Engineer: The target is Nonstructural protein, from Microviridae sp., and I have two sequences to start from.
Target sequence: MKTILCSIFDIKSGVYTAPSAFMNDATAIRSATILRADPASPMYAHPEDYVLYKIGEFENTDCSITMETPPIPLGKFIEFKVPAAPTAVDPKNENDPRLEEAKS
Starting binder: MKLSKEQKEELREQKDKYEKFLEALKNGELGKVLTDEEVEEYSEETYQVYTFGGASYGDLTFDRLINLLEIHIAVIKEELQ
The structures and binding effects discussed here are all computed; plausible as they may be, none has been measured. The first step is Y42->R, a single substitution on the binder. Up, down, or flat: how does it affect binding?

Analyst: Down, by prediction, so the starting design stays the baseline. Y42 is on the binder's helix 3 and has no lasting contact with the target. With R42 the modelled complex is too uncertain to read. The contacts don't explain the drop.

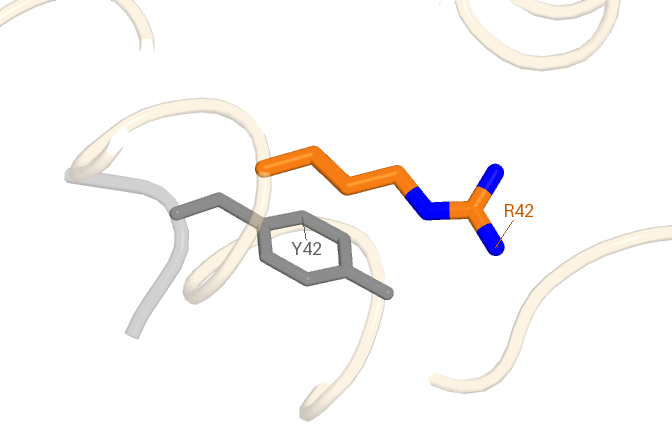
Close-up of Y42->R, old side chain gray and new one orange, with no target residue near enough to be drawn in blue. In every panel, a dashed line is a polar contact in that particular model; a bond that most other predictions lack is treated as absent in the text.

Engineer: Next is R64->K, on helix 4. What is the expected outcome relative to the baseline?

Analyst: Likely comparable, so the baseline keeps R64. That arginine forms a salt bridge with the target's D38. K64 has no lasting contact in the model, though the binder's Y57 now rests against the target's A40. Lysine is also positively charged, which may be why little is lost beside an acidic residue.

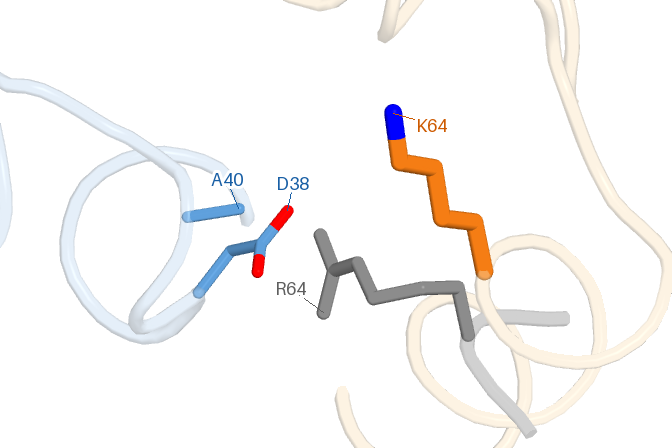
Close-up of R64->K with the target's D38 and A40.

Engineer: H72->F, also on helix 4. Binding up, down, or flat?

Analyst: Flat, as predicted, and H72 stays in the baseline. The histidine lies against the target's I34, and F72 does the same. Both side chains are aromatic rings, so either can probably cover that isoleucine.

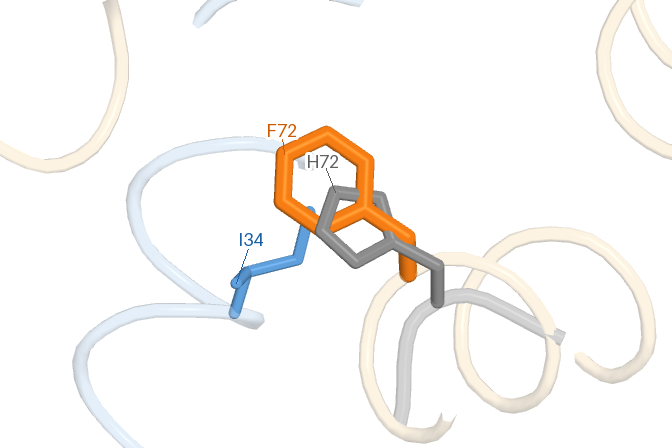
Close-up of H72->F with the target's I34.

Engineer: Now a charge reversal on helix 2, E29->R. Does it help, hurt, or do neither?

Analyst: Neutral, by prediction; E29 remains. Neither the glutamate nor the arginine keeps any contact with the target, so this position probably lies too far from the interface for its charge to matter much.

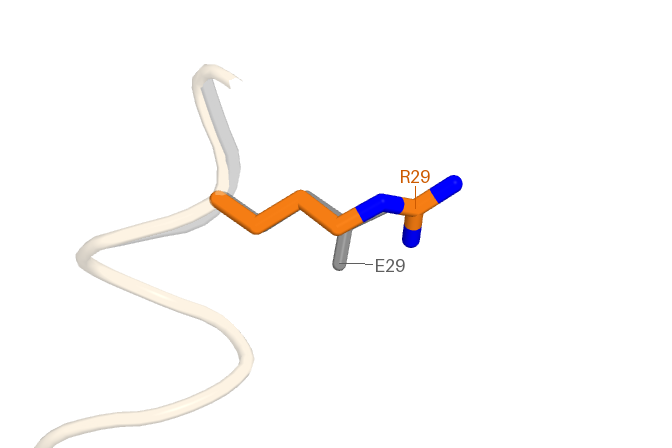
Close-up of E29->R, the old binder laid onto the new pose, with no target residue near enough to be drawn.

Engineer: F62->Y adds a hydroxyl on helix 4. Could it weaken the interaction with the target?

Analyst: Unlikely; binding is predicted to stay similar, and the baseline is unchanged. Neither F62 nor Y62 has a lasting contact with the target. The binder's F52 does lose its contacts with the target's S31 and L35 in this model, yet the predicted binding doesn't follow, so those two contacts may not count for much by themselves.

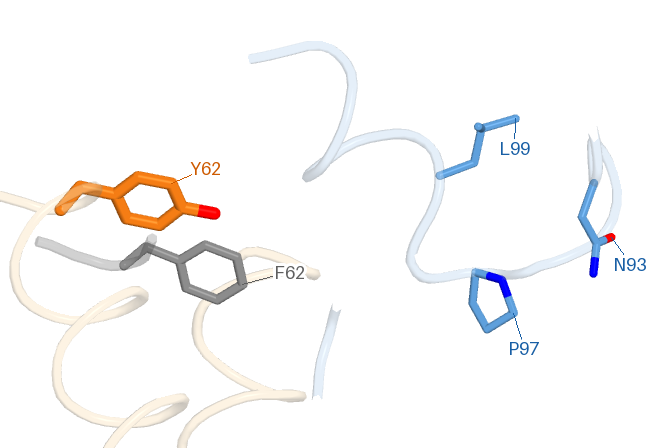
Close-up of F62->Y with the target's N93, P97 and L99.

Engineer: V49->I is a small enlargement on helix 3. Does binding rise?

Analyst: Yes, it is predicted to rise, and I49 enters the baseline. V49 sits against the target's I34 and L35, and I49 touches the same pair. The slightly larger side chain probably fills this greasy spot better. F52 loses its contact with the target's S31 along the way.

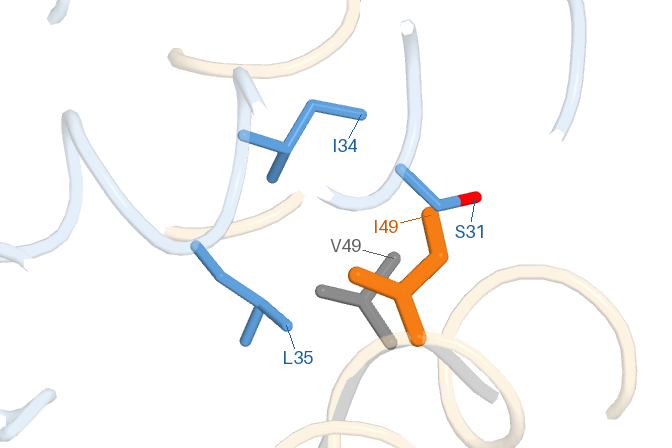
Close-up of V49->I with the target's S31, I34 and L35.

Engineer: With I49 in place, I76->Q puts a polar side chain near the end of helix 4. Up, down, or flat?

Analyst: Down, in the predictions, so I76 stays. The isoleucine only grazes the target's R30, and the model with Q76 is too unsure to show what replaces that touch. Trading a greasy side chain for a polar one is a plausible cause, but so slight a contact can't confirm it.

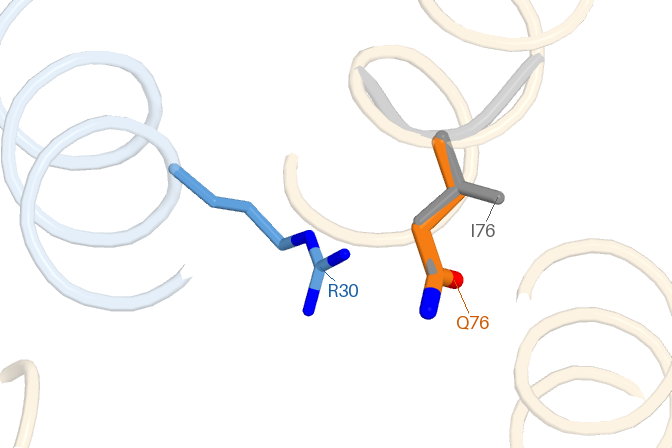
Close-up of I76->Q with the target's R30.

Engineer: Back to position 49, with I49->M. How should it compare with the baseline?

Analyst: Likely impaired, and I49 is kept. The isoleucine lies on the target's I34 and L35; for M49 there is no pose firm enough to say what it touches. Methionine is greasy too, but it is longer and more flexible, which may suit this spot less well.

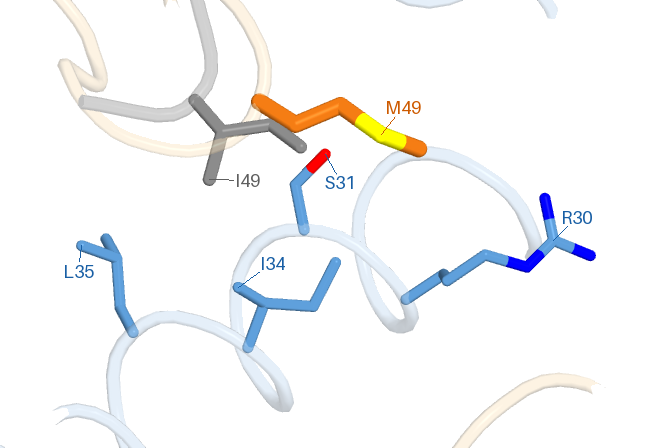
Close-up of I49->M with the target's R30, S31, I34 and L35.

Engineer: Four substitutions at once: L11->F/R64->Y/I76->L/E78->D. Binding up, down, or flat?

Analyst: Down, by prediction, and the baseline stands. In it, R64 pairs with the target's D38, L11 and I76 brush the target's R30, and E78 brushes the target's K81 and P83. None of the replacements can be placed reliably. Losing the positive charge opposite D38 may contribute, but the four changes come together and can't be told apart.

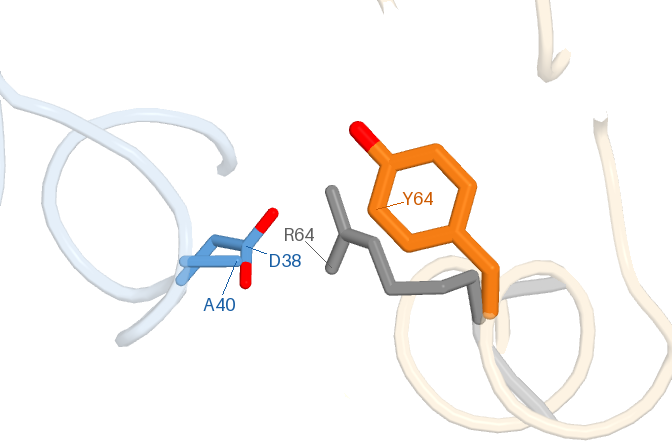
Close-up of R64->Y, the variant laid onto the earlier design's pose, with the target's D38 and A40.

Engineer: T51->N, on helix 3. Helps, hurts, or neutral?

Analyst: It helps, according to the predictions, and N51 joins the baseline. Neither T51 nor N51 has a lasting contact with the target, so the effect must be indirect if it is real. What changes in the model is the binder's Y57, which now lies against the target's D38 and hydrogen-bonds to it.

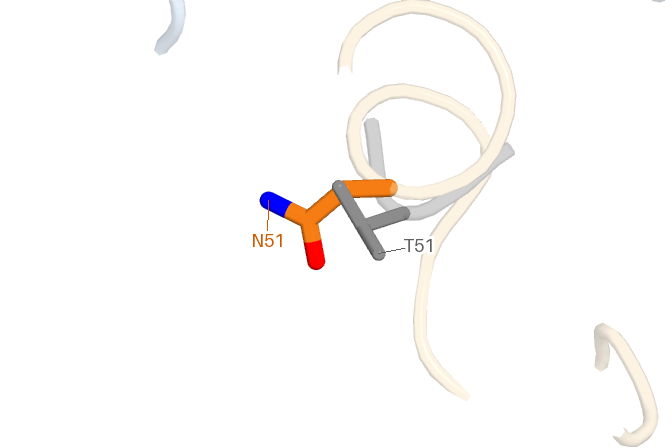
Close-up of T51->N, the old binder laid onto the new pose, with no target residue near enough to be drawn.

Engineer: Another group: Q7->M/F52->V/G53->L/L68->N. Could it weaken the interaction?

Analyst: Yes, it likely weakens it, and by a large margin; the baseline is unchanged. F52 reaches into a pocket formed by the target's C6, S7, I8, S20, F22, L35 and L52. G53 skims the target's I8, T17, L35 and M43, L68 rests on the target's D38, and Q7 touches nothing lastingly. The variant's pose is unreliable. Valine is much smaller than phenylalanine and may leave that pocket underfilled, though the group doesn't isolate it.

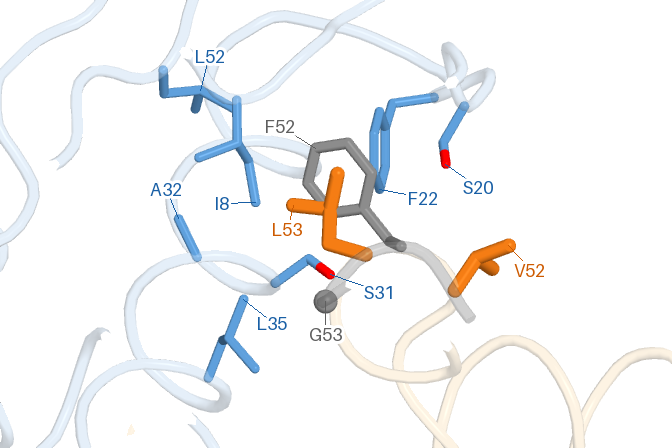
Close-up of F52->V/G53->L with the target's I8, S20, F22, S31, A32, L35 and L52.

Engineer: And L25->F/K26->L/E70->L/I71->V, two on helix 1 and two on helix 4? Does binding rise?

Analyst: No, it is predicted to fall steeply, so none of the four is kept. L25 and K26 have no lasting contact with the target. E70 touches the target's T87, and I71 covers the target's I34, A37 and D38. The new side chains have no dependable placement. The shorter valine may cover less at position 71, but the blame can't be divided among the four.

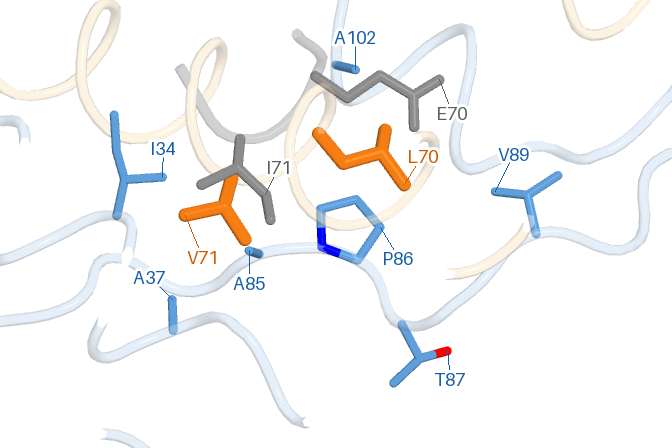
Close-up of I71->V/E70->L with the target's I34, A37, A85, P86, T87, V89 and A102.

Engineer: One more group: S43->T/I66->M/N67->K/E78->Q. Up, down, or flat?

Analyst: Up, by prediction, and all four enter the baseline. Positions 43 and 66 have no lasting contact with the target before or after. N67 gives up a hydrogen bond to the target's D38, and K67 just brushes the target's P39. Q78, where the glutamate had no lasting contact, now hydrogen-bonds through its side chain to the backbone of the target's K81 and lies on K81 and P83. Meanwhile F52 loses the target's L35 and Y57 loses D38. The new contacts at Q78 may help offset those losses, but no single change has earned the credit.

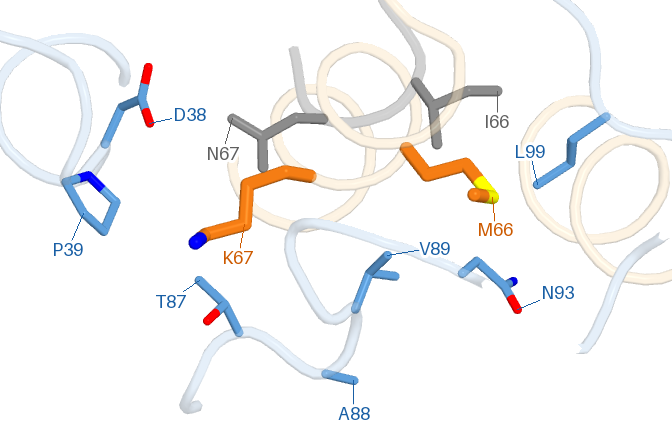
Close-up of N67->K/I66->M with the target's D38, P39, T87, A88, V89, N93 and L99.

Engineer: F52->L now tests the pocket residue alone. What is the expected outcome relative to the baseline?

Analyst: Likely impaired, so F52 stays. The phenylalanine touches the target's C6, S7, I8, S20, F22 and L52. L52 in the binder still reaches I8, S20, F22 and the target's own L52, and adds S31 and L35, with a hydrogen bond from its backbone to S20. But it loses C6 and S7. Leucine is smaller and has no aromatic ring, so it probably fills the pocket less well despite the added contacts.

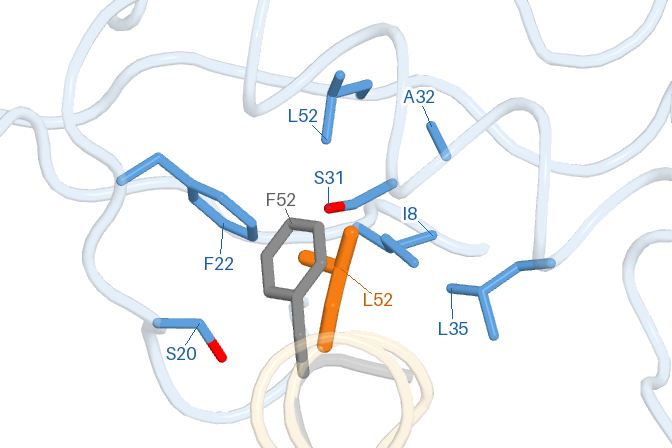
Close-up of F52->L with the target's I8, S20, F22, S31, A32, L35 and L52.

Engineer: M66->G removes a whole side chain from helix 4. Binding up, down, or flat?

Analyst: Down, as predicted, and M66 remains. Neither residue has a lasting contact with the target, so the interface doesn't explain the result. Glycine tends to loosen helices, which may be the cause.

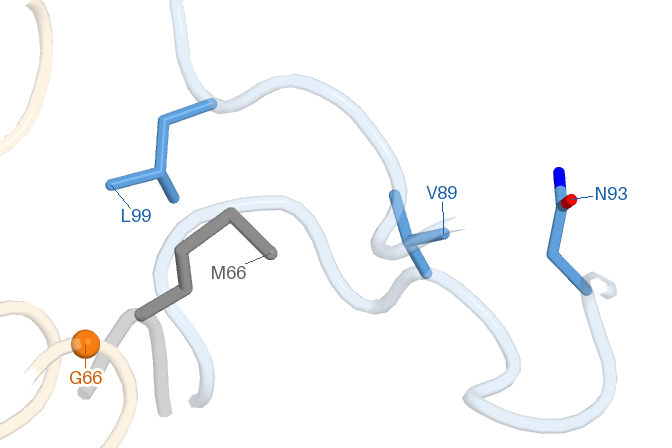
Close-up of M66->G with the target's V89, N93 and L99.

Engineer: L60->F, in the loop before helix 4. Helps, hurts, or neutral?

Analyst: It helps, by prediction, and F60 joins the baseline. Position 60 has no lasting contact with the target either way. As with T51->N, the visible change is at the binder's Y57, which regains its contact and hydrogen bond with the target's D38. The larger aromatic side chain may favor that loop arrangement indirectly.

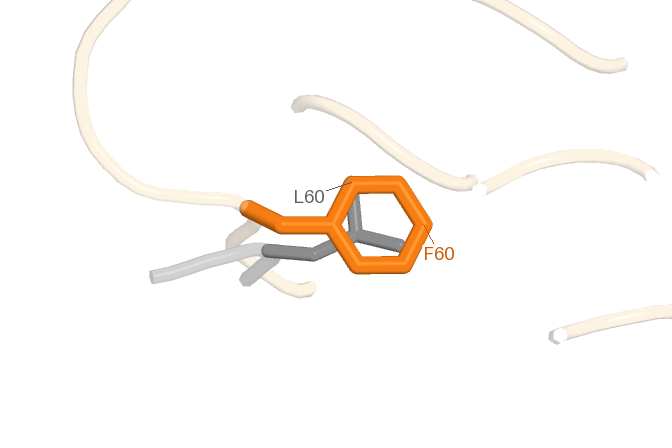
Close-up of L60->F, the old binder laid onto the new pose, with no target residue near enough to be drawn.

Engineer: F52->H/R64->P/L68->I/E70->D changes four helix residues. Could it weaken the interaction?

Analyst: Yes, it likely weakens it, and severely; the baseline holds. F52 fills its pocket against the target's C6, S7, I8, S20, F22 and L52, R64 pairs with the target's D38, L68 rests on D38 too, and E70 grazes the target's P86. No replacement has a trustworthy position. Proline commonly disrupts helices and carries no charge for D38, so it is one suspect among four.

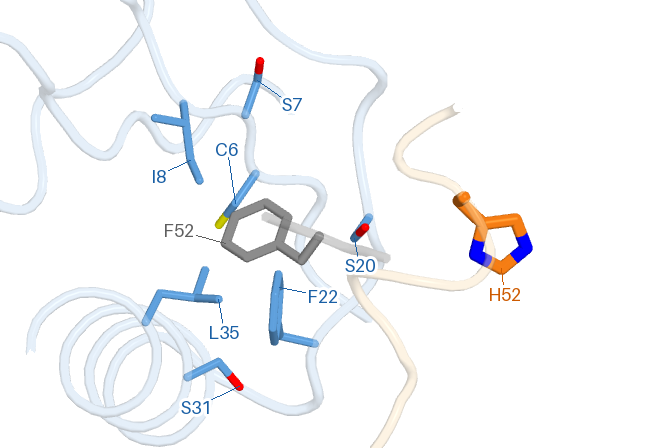
Close-up of F52->H, the variant laid onto the earlier design's pose, with the target's C6, S7, I8, S20, F22, S31 and L35.

Engineer: F52->L again, this time with F60 present. Does binding rise?

Analyst: No, it is predicted to fall, as it did before F60 arrived, and F52 stays. The binder's L52 keeps the target's I8, F22 and L52 and gains S31 and A32, with backbone hydrogen bonds to T17 and S20. It loses side-chain contact with C6, S7 and S20. The whole pose shifts, bringing I49 onto S31 and Q78 onto P83. Again, the smaller, non-aromatic side chain is probably a poorer filler.

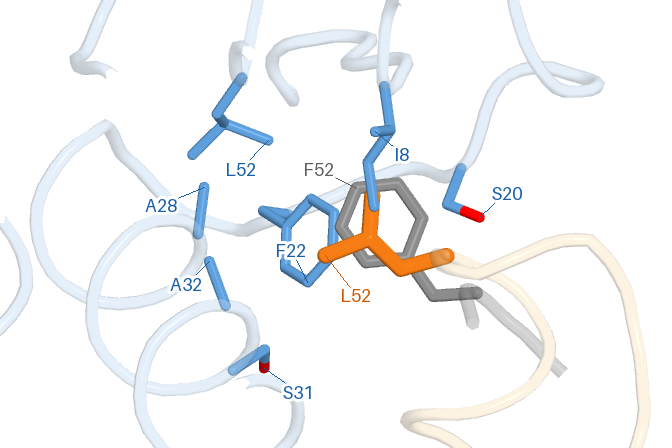
Close-up of F52->L with the target's I8, S20, F22, A28, S31, A32 and L52.

Engineer: I49->V restores the original residue at that position. Up, down, or flat?

Analyst: Down, and far down, by prediction, so I49 stays. V49 still touches the target's I34 and L35 and adds S31, so its own contacts don't show a loss. The pose shifts, though: Y57 loses L35 and its hydrogen bond to D38, while the binder's Y50 picks up D38. Valine's smaller size is again the likely root, with a larger predicted cost in this background.

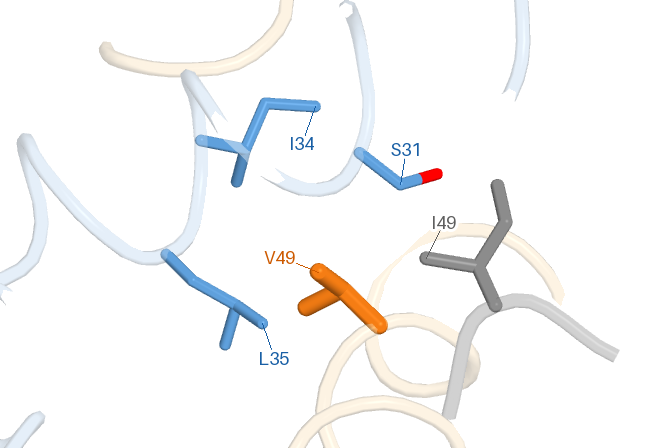
Close-up of I49->V with the target's S31, I34 and L35.

Engineer: Which design is best overall, then?

Analyst: The baseline with F60, predicted to bind far better than the start. It carries S43->T/V49->I/T51->N/L60->F/I66->M/N67->K/E78->Q.
Final binder: MKLSKEQKEELREQKDKYEKFLEALKNGELGKVLTDEEVEEYTEETYQIYNFGGASYGDFTFDRLMKLLEIHIAVIKQELQ

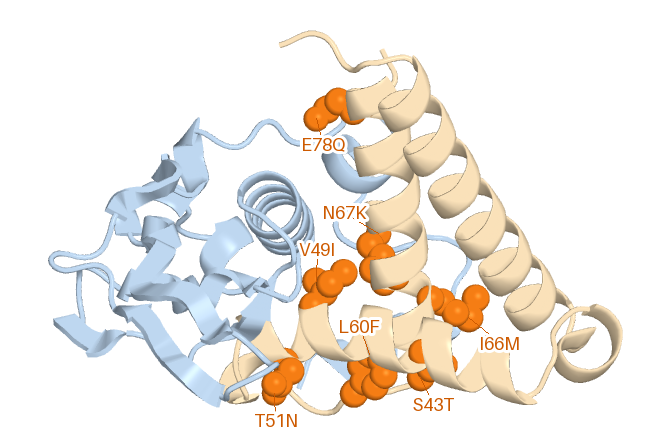
The whole final complex, target pale blue and binder pale orange, with the side chains that differ from the start as orange spheres.

Engineer: What does this target want from a binder?

Analyst: The predictions favor a greasy core with charges around it. Position 52 wants phenylalanine for the pocket around the target's I8, F22 and L52: leucine falls short twice, while valine and histidine appear only in failing groups. Position 49 wants isoleucine against I34 and L35, ahead of valine and methionine. Nearby, I71 covers I34 and A37, and position 72 accepts histidine or phenylalanine.

Near the target's D38, a positive charge at position 64 looks sensible. Arginine and lysine are predicted to be about equal, and the groups with tyrosine or proline there do worse, though other changes came with them. Y57 can also bond to D38, but one improved design lacks that contact, so it seems useful rather than essential. At the other end, E79 pairs with the target's R30, A74 and V75 lie on P83, and Q78 bonds to the backbone of K81. E79, A74 and V75 are never varied, and Q78 is never tested alone, so their value is less certain.

What to avoid is shrinking F52 or I49, making I76 polar, or placing glycine at position 66. Positions away from the contacts still deserve care: Y42->R is predicted to hurt, while T51->N and L60->F are predicted to help, all without lasting contacts of their own.